# A nanobody against the sulfurtransferase GlpE

The starting design was a 121-residue nanobody (VHH) set against a largely helical patch of GlpE, a thiosulfate sulfurtransferase from Gammaproteobacteria. All structures were modelled, and every outcome came from comparing predicted interfaces rather than from measurement.

Target sequence: MTYQCISIDQATEIIDQGGATILDIRDPESFSQGNVENSIHVTNDNVETIINTADKSKPLIIYCYHGNSSKNAAEYFYNMGFKMSYSVDGGFEEWKLRLGNQ

Starting nanobody: QVQLQESGGGLVQAGGSLRLSCAASGRSFSLMAMGWYRQAPGKERELVATISGRGITYYADSVRGRFTIARDNAKNTVYLQMNSLNPEDTAVYYCNAAGPGGRQPIFDNYWGQGTQVTVSS

Predicted starting complex, target first:
């Protein structure tokens, strides 16, 4: 088994169940301009803190701009013990369109 | 660039022990997560154990309690102590280094060439 790619609809369903950790791996400027509610901005300085403090029994949902670089991040966290690691297809560029409809 | 060199593989009887070593060269070892993976013939490569830069460990269920991963940042080396070996542990064992880089995290992976472990009954 390895990480999985999921759609925005699937990510939303998982988030609605509660307890998921949401990671944004985009640059600081993009994060500050808009992000998924309750997401954690991942930086080189906090990756170890996330590994140490995030609940590994709960889903880990990772997004980037378009869903490409988040695959590498999902693999990384999967191999650190986050066995429900998900990369979001479409990334924030697609997700933000869905958030605007709400 | 990171280069990884495994050593310590070999033939061992069931119930025995081996210690694998992986020497890293290149950029800073202490910032990278390190891991051991294995691949038996006809199977996909699977995780054995990982250790973060700060020493947080994770083990596959099949090896938990029998294998111990440790790192020595002064020597740029990661170790896998393998106890209570059984024939199902027979595989090529690969060292891995992974870590974020750049201004936004980029999770690069580096792999060694592997070392054979063979456990005879």
């Amino acid at each position: 088994m390895t990480y999985q790619c999921i759609s925005i609809d699937q990510a939303t369903e998982i988030i609605d169940q509660g307890g998921a950790t949401i990671l944004d791996i985009r640059d600081p400027e993009s994060f500050s301009q808009g992000n998924v509610e309750n997401s954690i901005h991942v930086t080189n300085d906090n990756v170890e803190t996330i590994i140490n403090t995030a609940d590994k029994s709960k889903p880990l949902i990772i997004y980037c701009y378009h869903g490409n670089s988040s695959k590498n991040a999902a693999e990384y966290f999967y191999n650190m013990g986050f066995k429900m690691s998900y990369s979001v297809d479409g990334g924030f560029e697609e997700w933000k369109l869905r958030l605007g409809n709400q | 660039q990171v280069q990884l060199q495994e050593s310590g593989g070999g033939l061992v009887q069931a119930g025995g022990s081996l210690r694998l070593s992986c020497a890293a060269s290149g950029r800073s070892f202490s910032l990278m997560a390190m891991g051991w993976y294995r691949q038996a013939p006809g199977k996909e490569r699977e995780l054995v154990a990982t250790i973060s830069g700060r020493g947080i460990t994770y083990y596959a269920d099949s090896v938990r309690g029998r294998f111990t991963i440790a790192r020595d940042n002064a020597k740029n080396t990661v170790y896998l102590q393998m106890n209570s070996l059984n024939p199902e542990d027979t595989a090529v064992y690969y060292c891995n280094a992974a870590g974020p880089g750049g201004r936004q995290p980029i999770f690069d992976n580096y792999w060694g060439q592997g070392t054979q472990v063979t456990v005879s009954s």

Numbering runs sequentially along each chain, without an antibody scheme. The nanobody's framework residues Tyr37 and Leu47, with Thr50 of CDR2, gathered around target Asn79. Elsewhere in CDR2, Ser52 and the backbone of Gly53 and Arg54 hydrogen-bonded to target Glu48. Ala33 of CDR1 and Ala98 and Phe107 of CDR3 lay against target Tyr76, while the middle of CDR3 reached the target loop spanning Val42 to Asn44.

Each candidate carried nanobody mutations made on the incumbent, the best design so far, and was compared with it.

Candidate 1. Serine 30 to glycine in CDR1, with proline 100 to leucine in CDR3, came out behind in the prediction. Ser30 had made no lasting contact, whereas Pro100 had rested on target Asn44 and Val47. No reliable pose emerged. Both mutations may have loosened their loops, but neither was tested alone.

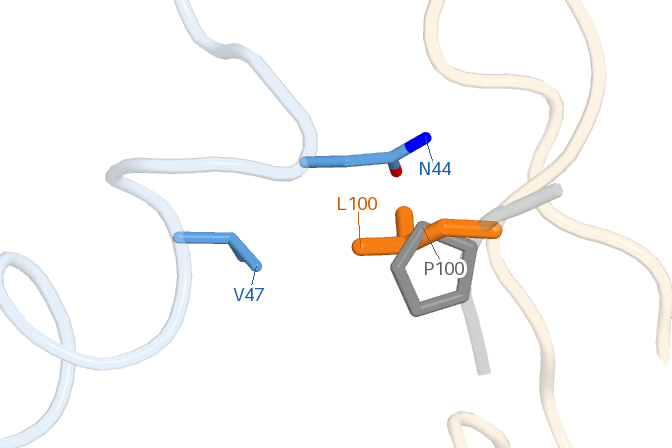
Proline 100 to leucine near target Asn44 and Val47, with the old side chain gray, the new one orange and target residues blue. Each close-up shows one of several predicted models, with close polar atoms joined by dashes; the text goes by what most predictions agree on, which may be fewer bonds.

Candidate 2. Isoleucine 56 to valine, alanine 98 to glutamate, glycine 101 to proline and phenylalanine 107 to tyrosine greatly reduced predicted binding. Ile56 had covered target Ile51 and Asn52, and Gly101 had grazed target Asn44. The complex was too uncertain to interpret, though a new charge and hydroxyl may have suited the surface around target Tyr76 poorly.

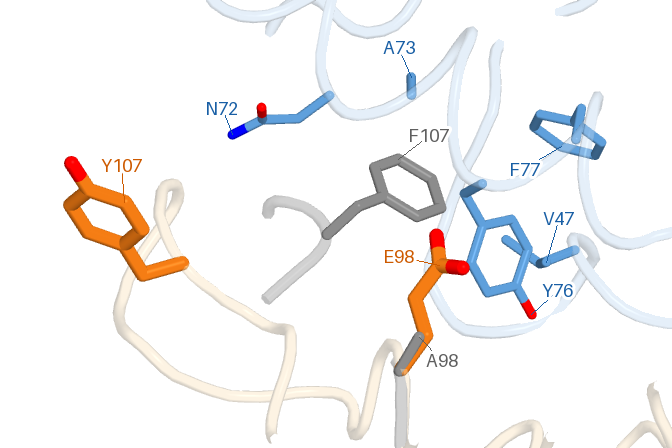
Phenylalanine 107 to tyrosine and alanine 98 to glutamate, overlaid on the earlier pose near target Asn72, Tyr76 and Phe77.

Candidate 3. With threonine 50 to isoleucine, glycine 53 to valine, isoleucine 56 to threonine and glycine 101 to valine, the nanobody was predicted to bind far worse. No dependable placement was found. Isoleucine lacks the hydroxyl with which Thr50 had bonded to the backbone of target Asn79, and valines could have strained loop turns that glycine allowed.

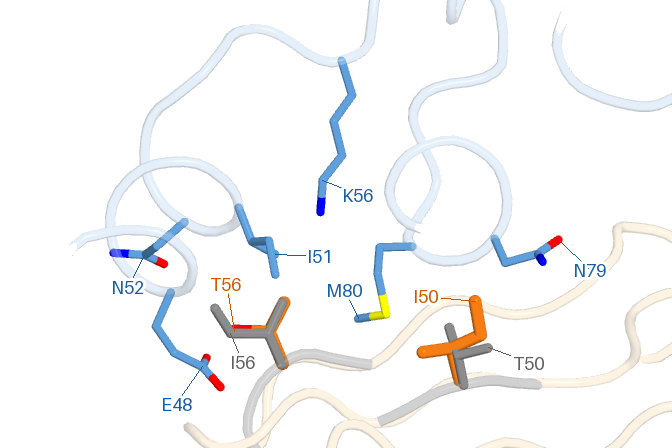
Isoleucine 56 to threonine and threonine 50 to isoleucine, overlaid on the earlier pose near target Ile51, Asn52 and Asn79.

Candidate 4. Isoleucine 56 to serine and proline 105 to glycine improved predicted binding. Ser56 exchanged nonpolar packing for a hydrogen bond to target Asn52. Pro105 had lain on target Val42 and Thr43, whereas Gly105 only brushed target Ile25 and Ser69. Its neighbor Gln104 gained hydrogen bonds to the backbone of target Ile25 and Arg26, suggesting that a more flexible CDR3 had resettled. This became the incumbent.

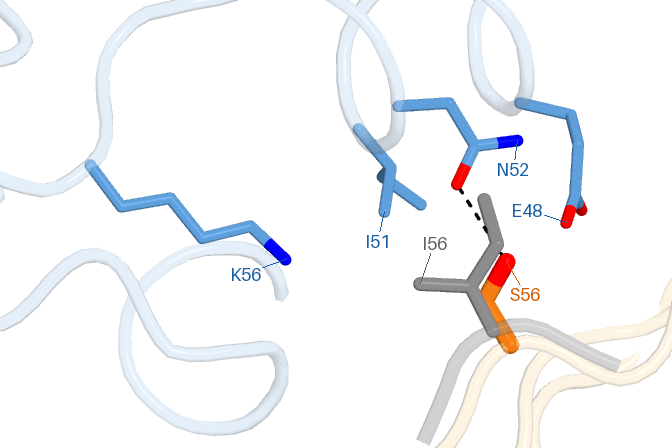
Isoleucine 56 to serine near target Glu48, Ile51 and Asn52.

Candidate 5. Arginine 54 to glycine, with glycine 105 back to proline, was predicted to bind worse. Gly54 kept the backbone bond to target Glu48 but lost arginine's packing there, and Ser56 gained a bond to that glutamate. In CDR3, Gln104 lost its bonds to the target backbone and Pro100 left target Asn44, perhaps because the restored proline stiffened the loop.

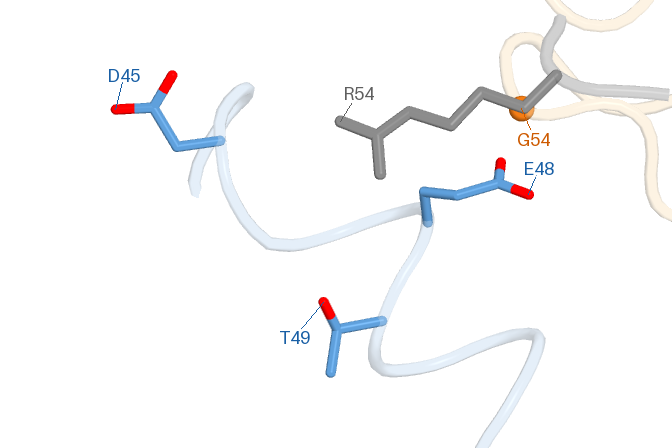
Arginine 54 to glycine near target Asp45, Glu48 and Thr49.

Candidate 6. Alanine 33 to tyrosine and tyrosine 58 to tryptophan fell far behind in the prediction, with no trustworthy pose. Ala33 had sat against target Tyr76 and Met80, probably leaving little room for a ring. Tyr58 of CDR2 had lain along target Met80, Gly81 and Lys83 and hydrogen-bonded to the lysine, an arrangement the bulkier tryptophan might not reproduce.

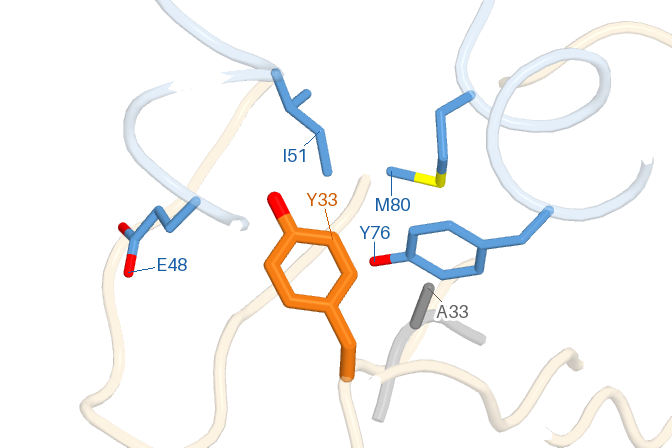
Alanine 33 to tyrosine near target Tyr76 and Met80.

Candidate 7. Serine 52 to arginine, serine 56 to threonine, tyrosine 58 to arginine and isoleucine 106 to leucine sharply reduced predicted binding. The model could not place this nanobody reliably. Long arginines replaced both a short hydrogen-bond donor to target Glu48 and the ring beside target Lys83, where like charges might repel. Ile106 had made no persistent contact.

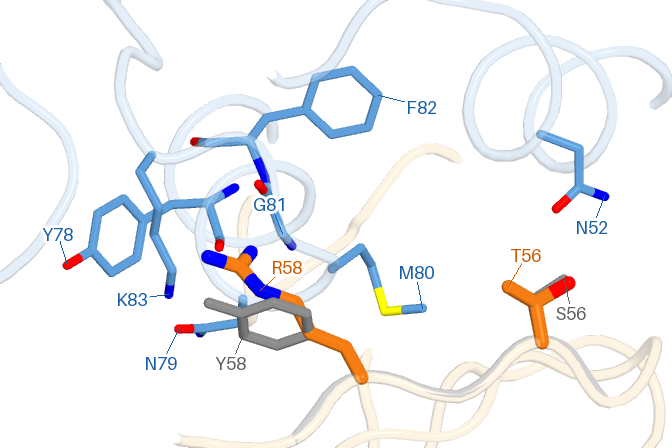
Tyrosine 58 to arginine and serine 56 to threonine, overlaid on the earlier pose near target Asn52, Met80 and Lys83.

Candidate 8. Serine 56 to arginine with tyrosine 58 to glutamate was predicted to bind much worse. Although the new charges could in principle have complemented target Glu48 and Lys83, no clear binding mode appeared. Losing the compact partner of target Asn52 and the ring over target Met80 may have outweighed any attraction.

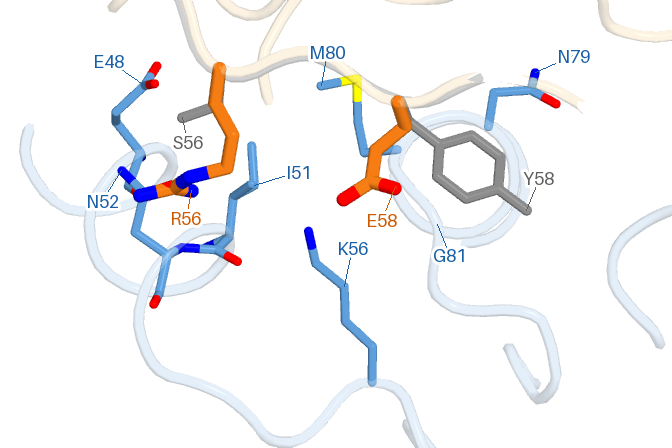
Tyrosine 58 to glutamate and serine 56 to arginine, overlaid on the earlier pose near target Glu48, Asn52 and Met80.

Candidate 9. Tyrosine 58 to methionine and glycine 99 to tryptophan came out far behind in the prediction, leaving the pose unresolved. Methionine offered neither a flat ring nor a hydroxyl for target Lys83. Gly99 had just touched target Tyr76, so tryptophan may have crowded that helix.

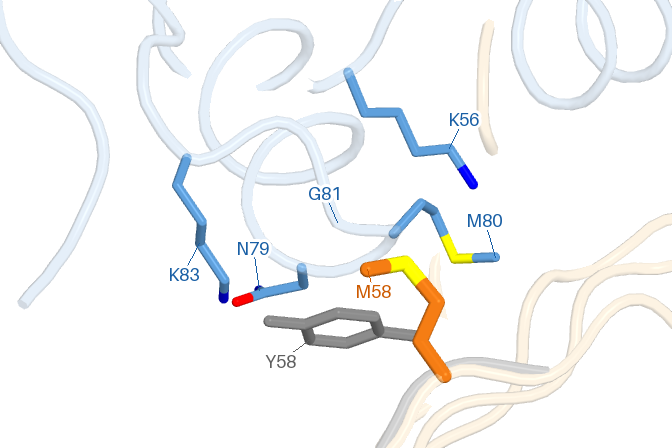
Tyrosine 58 to methionine, overlaid on the earlier pose near target Met80, Gly81 and Lys83.

Candidate 10. Threonine 50 to valine, isoleucine 51 to asparagine, glycine 99 to lysine and proline 100 to glycine greatly reduced predicted binding. No pose was convincing. Valine matched threonine's shape but could not bond to target Asn79, and glycine removed the ring resting on target Asn44 and Val47. The nanobody's Ile51 and Gly99 had only skimmed the target.

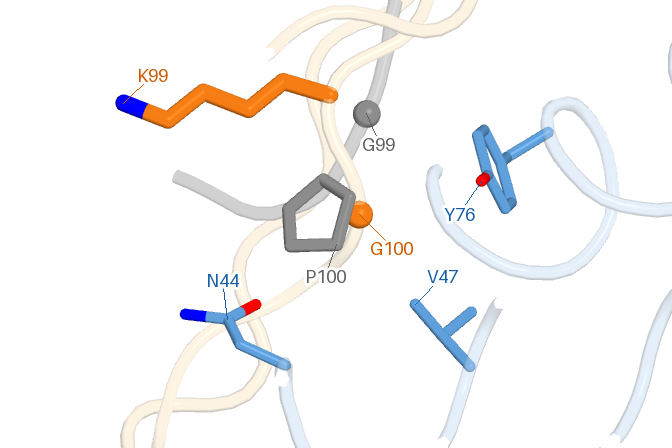
Proline 100 to glycine and glycine 99 to lysine near target Asn44, Val47 and Tyr76.

Candidate 11. After threonine 50 to isoleucine and phenylalanine 107 to asparagine, predicted binding was much weaker and the placement uncertain. The hydroxyl facing target Asn79 was again gone. Phe107 had nestled among target Asn72, Ala73, Tyr76 and Phe77, a mostly nonpolar patch that a small amide would probably cover poorly.

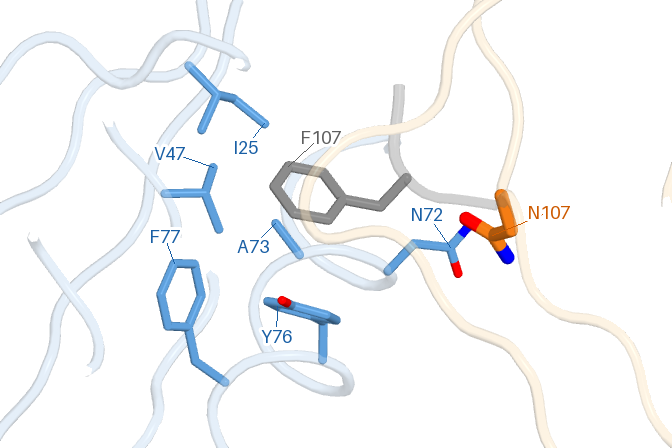
Phenylalanine 107 to asparagine, overlaid on the earlier pose near target Ala73, Tyr76 and Phe77.

Candidate 12. Alanine 33 to glycine, arginine 54 to glycine, proline 100 to leucine and glycine 102 to threonine came out far ahead in the prediction and became the incumbent. Leu100 settled on target Val42 and Thr43, where proline had met target Asn44 and Val47. Leu31 of CDR1 now packed against target Asn44, and the Phe107 backbone bonded to target Ser69. Gly54 retained its backbone bond to target Glu48, and Ser56 added a bond there. Gly33 contacted target Tyr76 only lightly, Thr102 made no stable contact, and Gln104 released target Ile25 and Arg26. Leu100 and Gly54 had each appeared in a losing candidate, so the gain probably depended on their context.

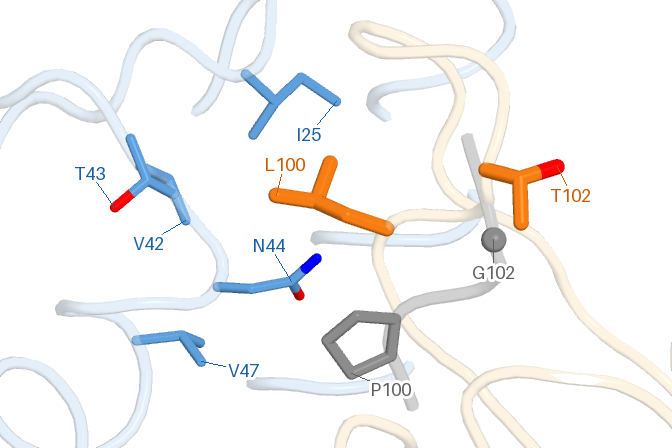
Proline 100 to leucine and glycine 102 to threonine near target Val42, Thr43 and Asn44.

Candidate 13. Leucine 31 to glutamine, serine 52 to glutamine, serine 56 to alanine and phenylalanine 107 to isoleucine were together predicted to bind far worse. They altered the packing partners of target Asn44 and Tyr76 and removed the hydroxyls serving target Glu48 and Asn52. Without a credible pose, these effects could not be separated.

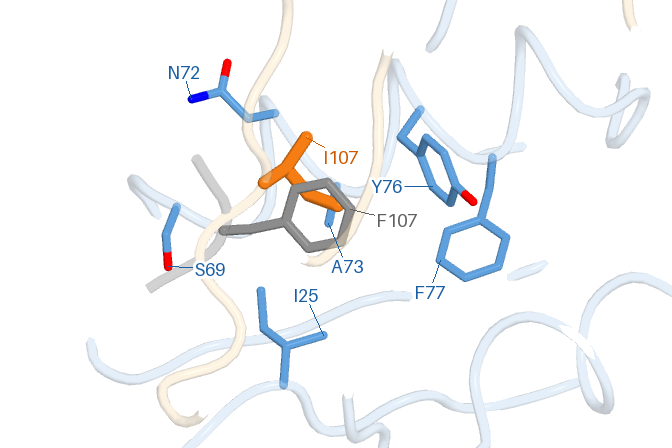
Phenylalanine 107 to isoleucine near target Asn72, Ala73 and Tyr76.

Candidate 14. Tyrosine 58 to histidine, with leucine 100 back to proline, strongly reduced predicted binding. The smaller His58 still lay on target Met80 and Gly81 but no longer reached target Asn79 or Lys83. Pro100 met target Val47 instead of Val42 and Thr43. Ala98, Phe107 and Asn109 gave up contacts with target Tyr76, Ser69 and Asn72, respectively. Gln104 regained its bonds to the target backbone and Thr50 packed on target Met80, evidently without compensating.

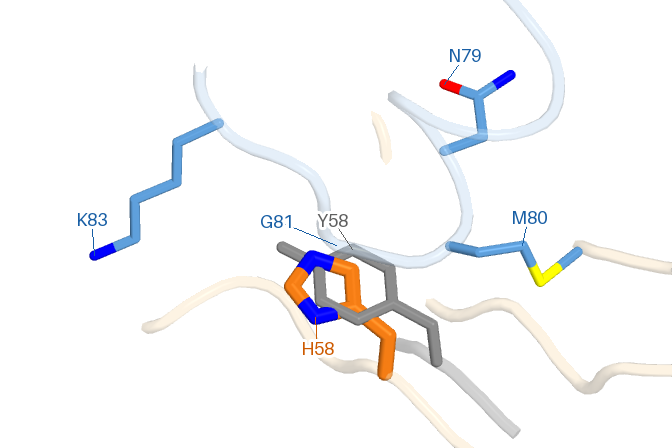
Tyrosine 58 to histidine near target Asn79, Met80, Gly81 and Lys83.

Candidate 15. Isoleucine 51 to leucine, leucine 100 to asparagine, glycine 105 to serine and asparagine 109 to lysine trailed far behind in the prediction. The pose was indeterminate. Asn100 put a polar amide where leucine had covered target Val42 and Thr43. Ser105 added bulk where glycine had skirted target Ile25 to Asp27, and Lys109 introduced charge beside target Asn72. Any of these could have unsettled CDR3.

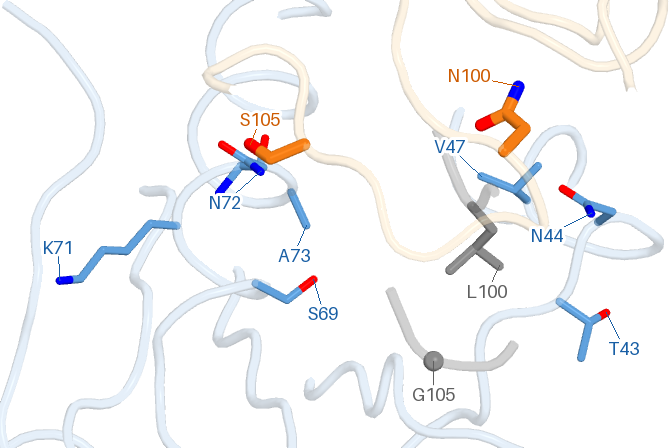
Leucine 100 to asparagine and glycine 105 to serine, overlaid on the earlier pose near target Thr43, Asn44 and Ser69.

Candidate 16. Isoleucine 106 to leucine and asparagine 109 to valine, both in CDR3, improved predicted binding and were kept. Leu106 grazed target Ser69 as isoleucine had, and Val109 packed on target Asn72 as asparagine had. These unchanged contacts did not explain the gain.

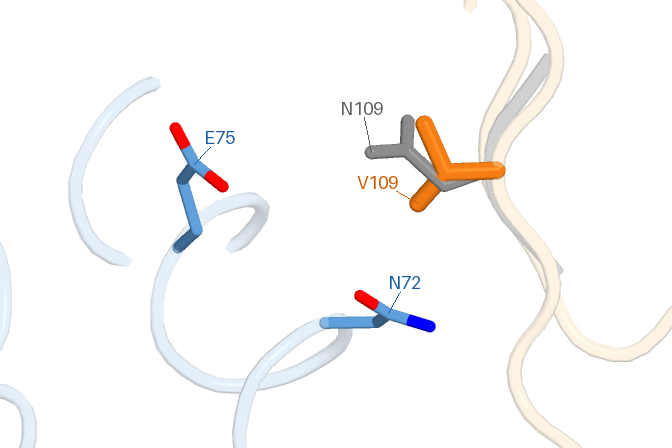
Asparagine 109 to valine near target Asn72 and Glu75.

Candidate 16 was the best design overall, with a confidently modelled interface and predicted binding far better than the start. It combined the mutations of candidates 4, 12 and 16: Gly33, Gly54, Ser56, Leu100, Thr102, Gly105, Leu106 and Val109.

Final nanobody: QVQLQESGGGLVQAGGSLRLSCAASGRSFSLMGMGWYRQAPGKERELVATISGGGSTYYADSVRGRFTIARDNAKNTVYLQMNSLNPEDTAVYYCNAAGLGTRQGLFDVYWGQGTQVTVSS

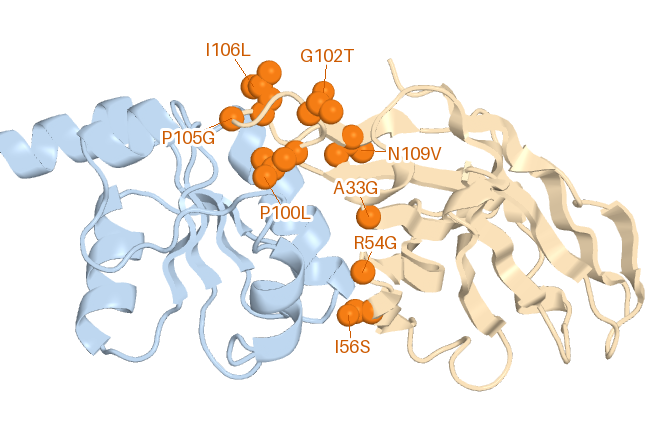
The final complex, with the target pale blue, the nanobody pale orange and side chains differing from the start as orange spheres.

Because mutations always came in groups, the preferences at individual positions remained inferences. In CDR2, the predictions favored small hydroxyl side chains: Thr50 for target Asn79, alongside framework Tyr37 and Leu47, Ser52 for target Glu48, and Ser56 for target Glu48 and Asn52. At position 54, a backbone bond to target Glu48 sufficed. They also favored Tyr58, whose ring covered target Met80 and Gly81 and whose hydroxyl could reach target Lys83.

Elsewhere they favored nonpolar packing, with Phe107 and Ala98 on target Tyr76, Val109 on target Asn72, Leu31 on target Asn44 and, in the later background, Leu100 on target Val42 and Thr43. Positions 33, 99, 101 and 105 stayed small in the best design, with the Gly101 backbone bonding to target Asn44. The predictions disfavored bulk at those positions and new charges at the interface, and every candidate that replaced Thr50, Ser52, Tyr58 or Phe107 came out far behind.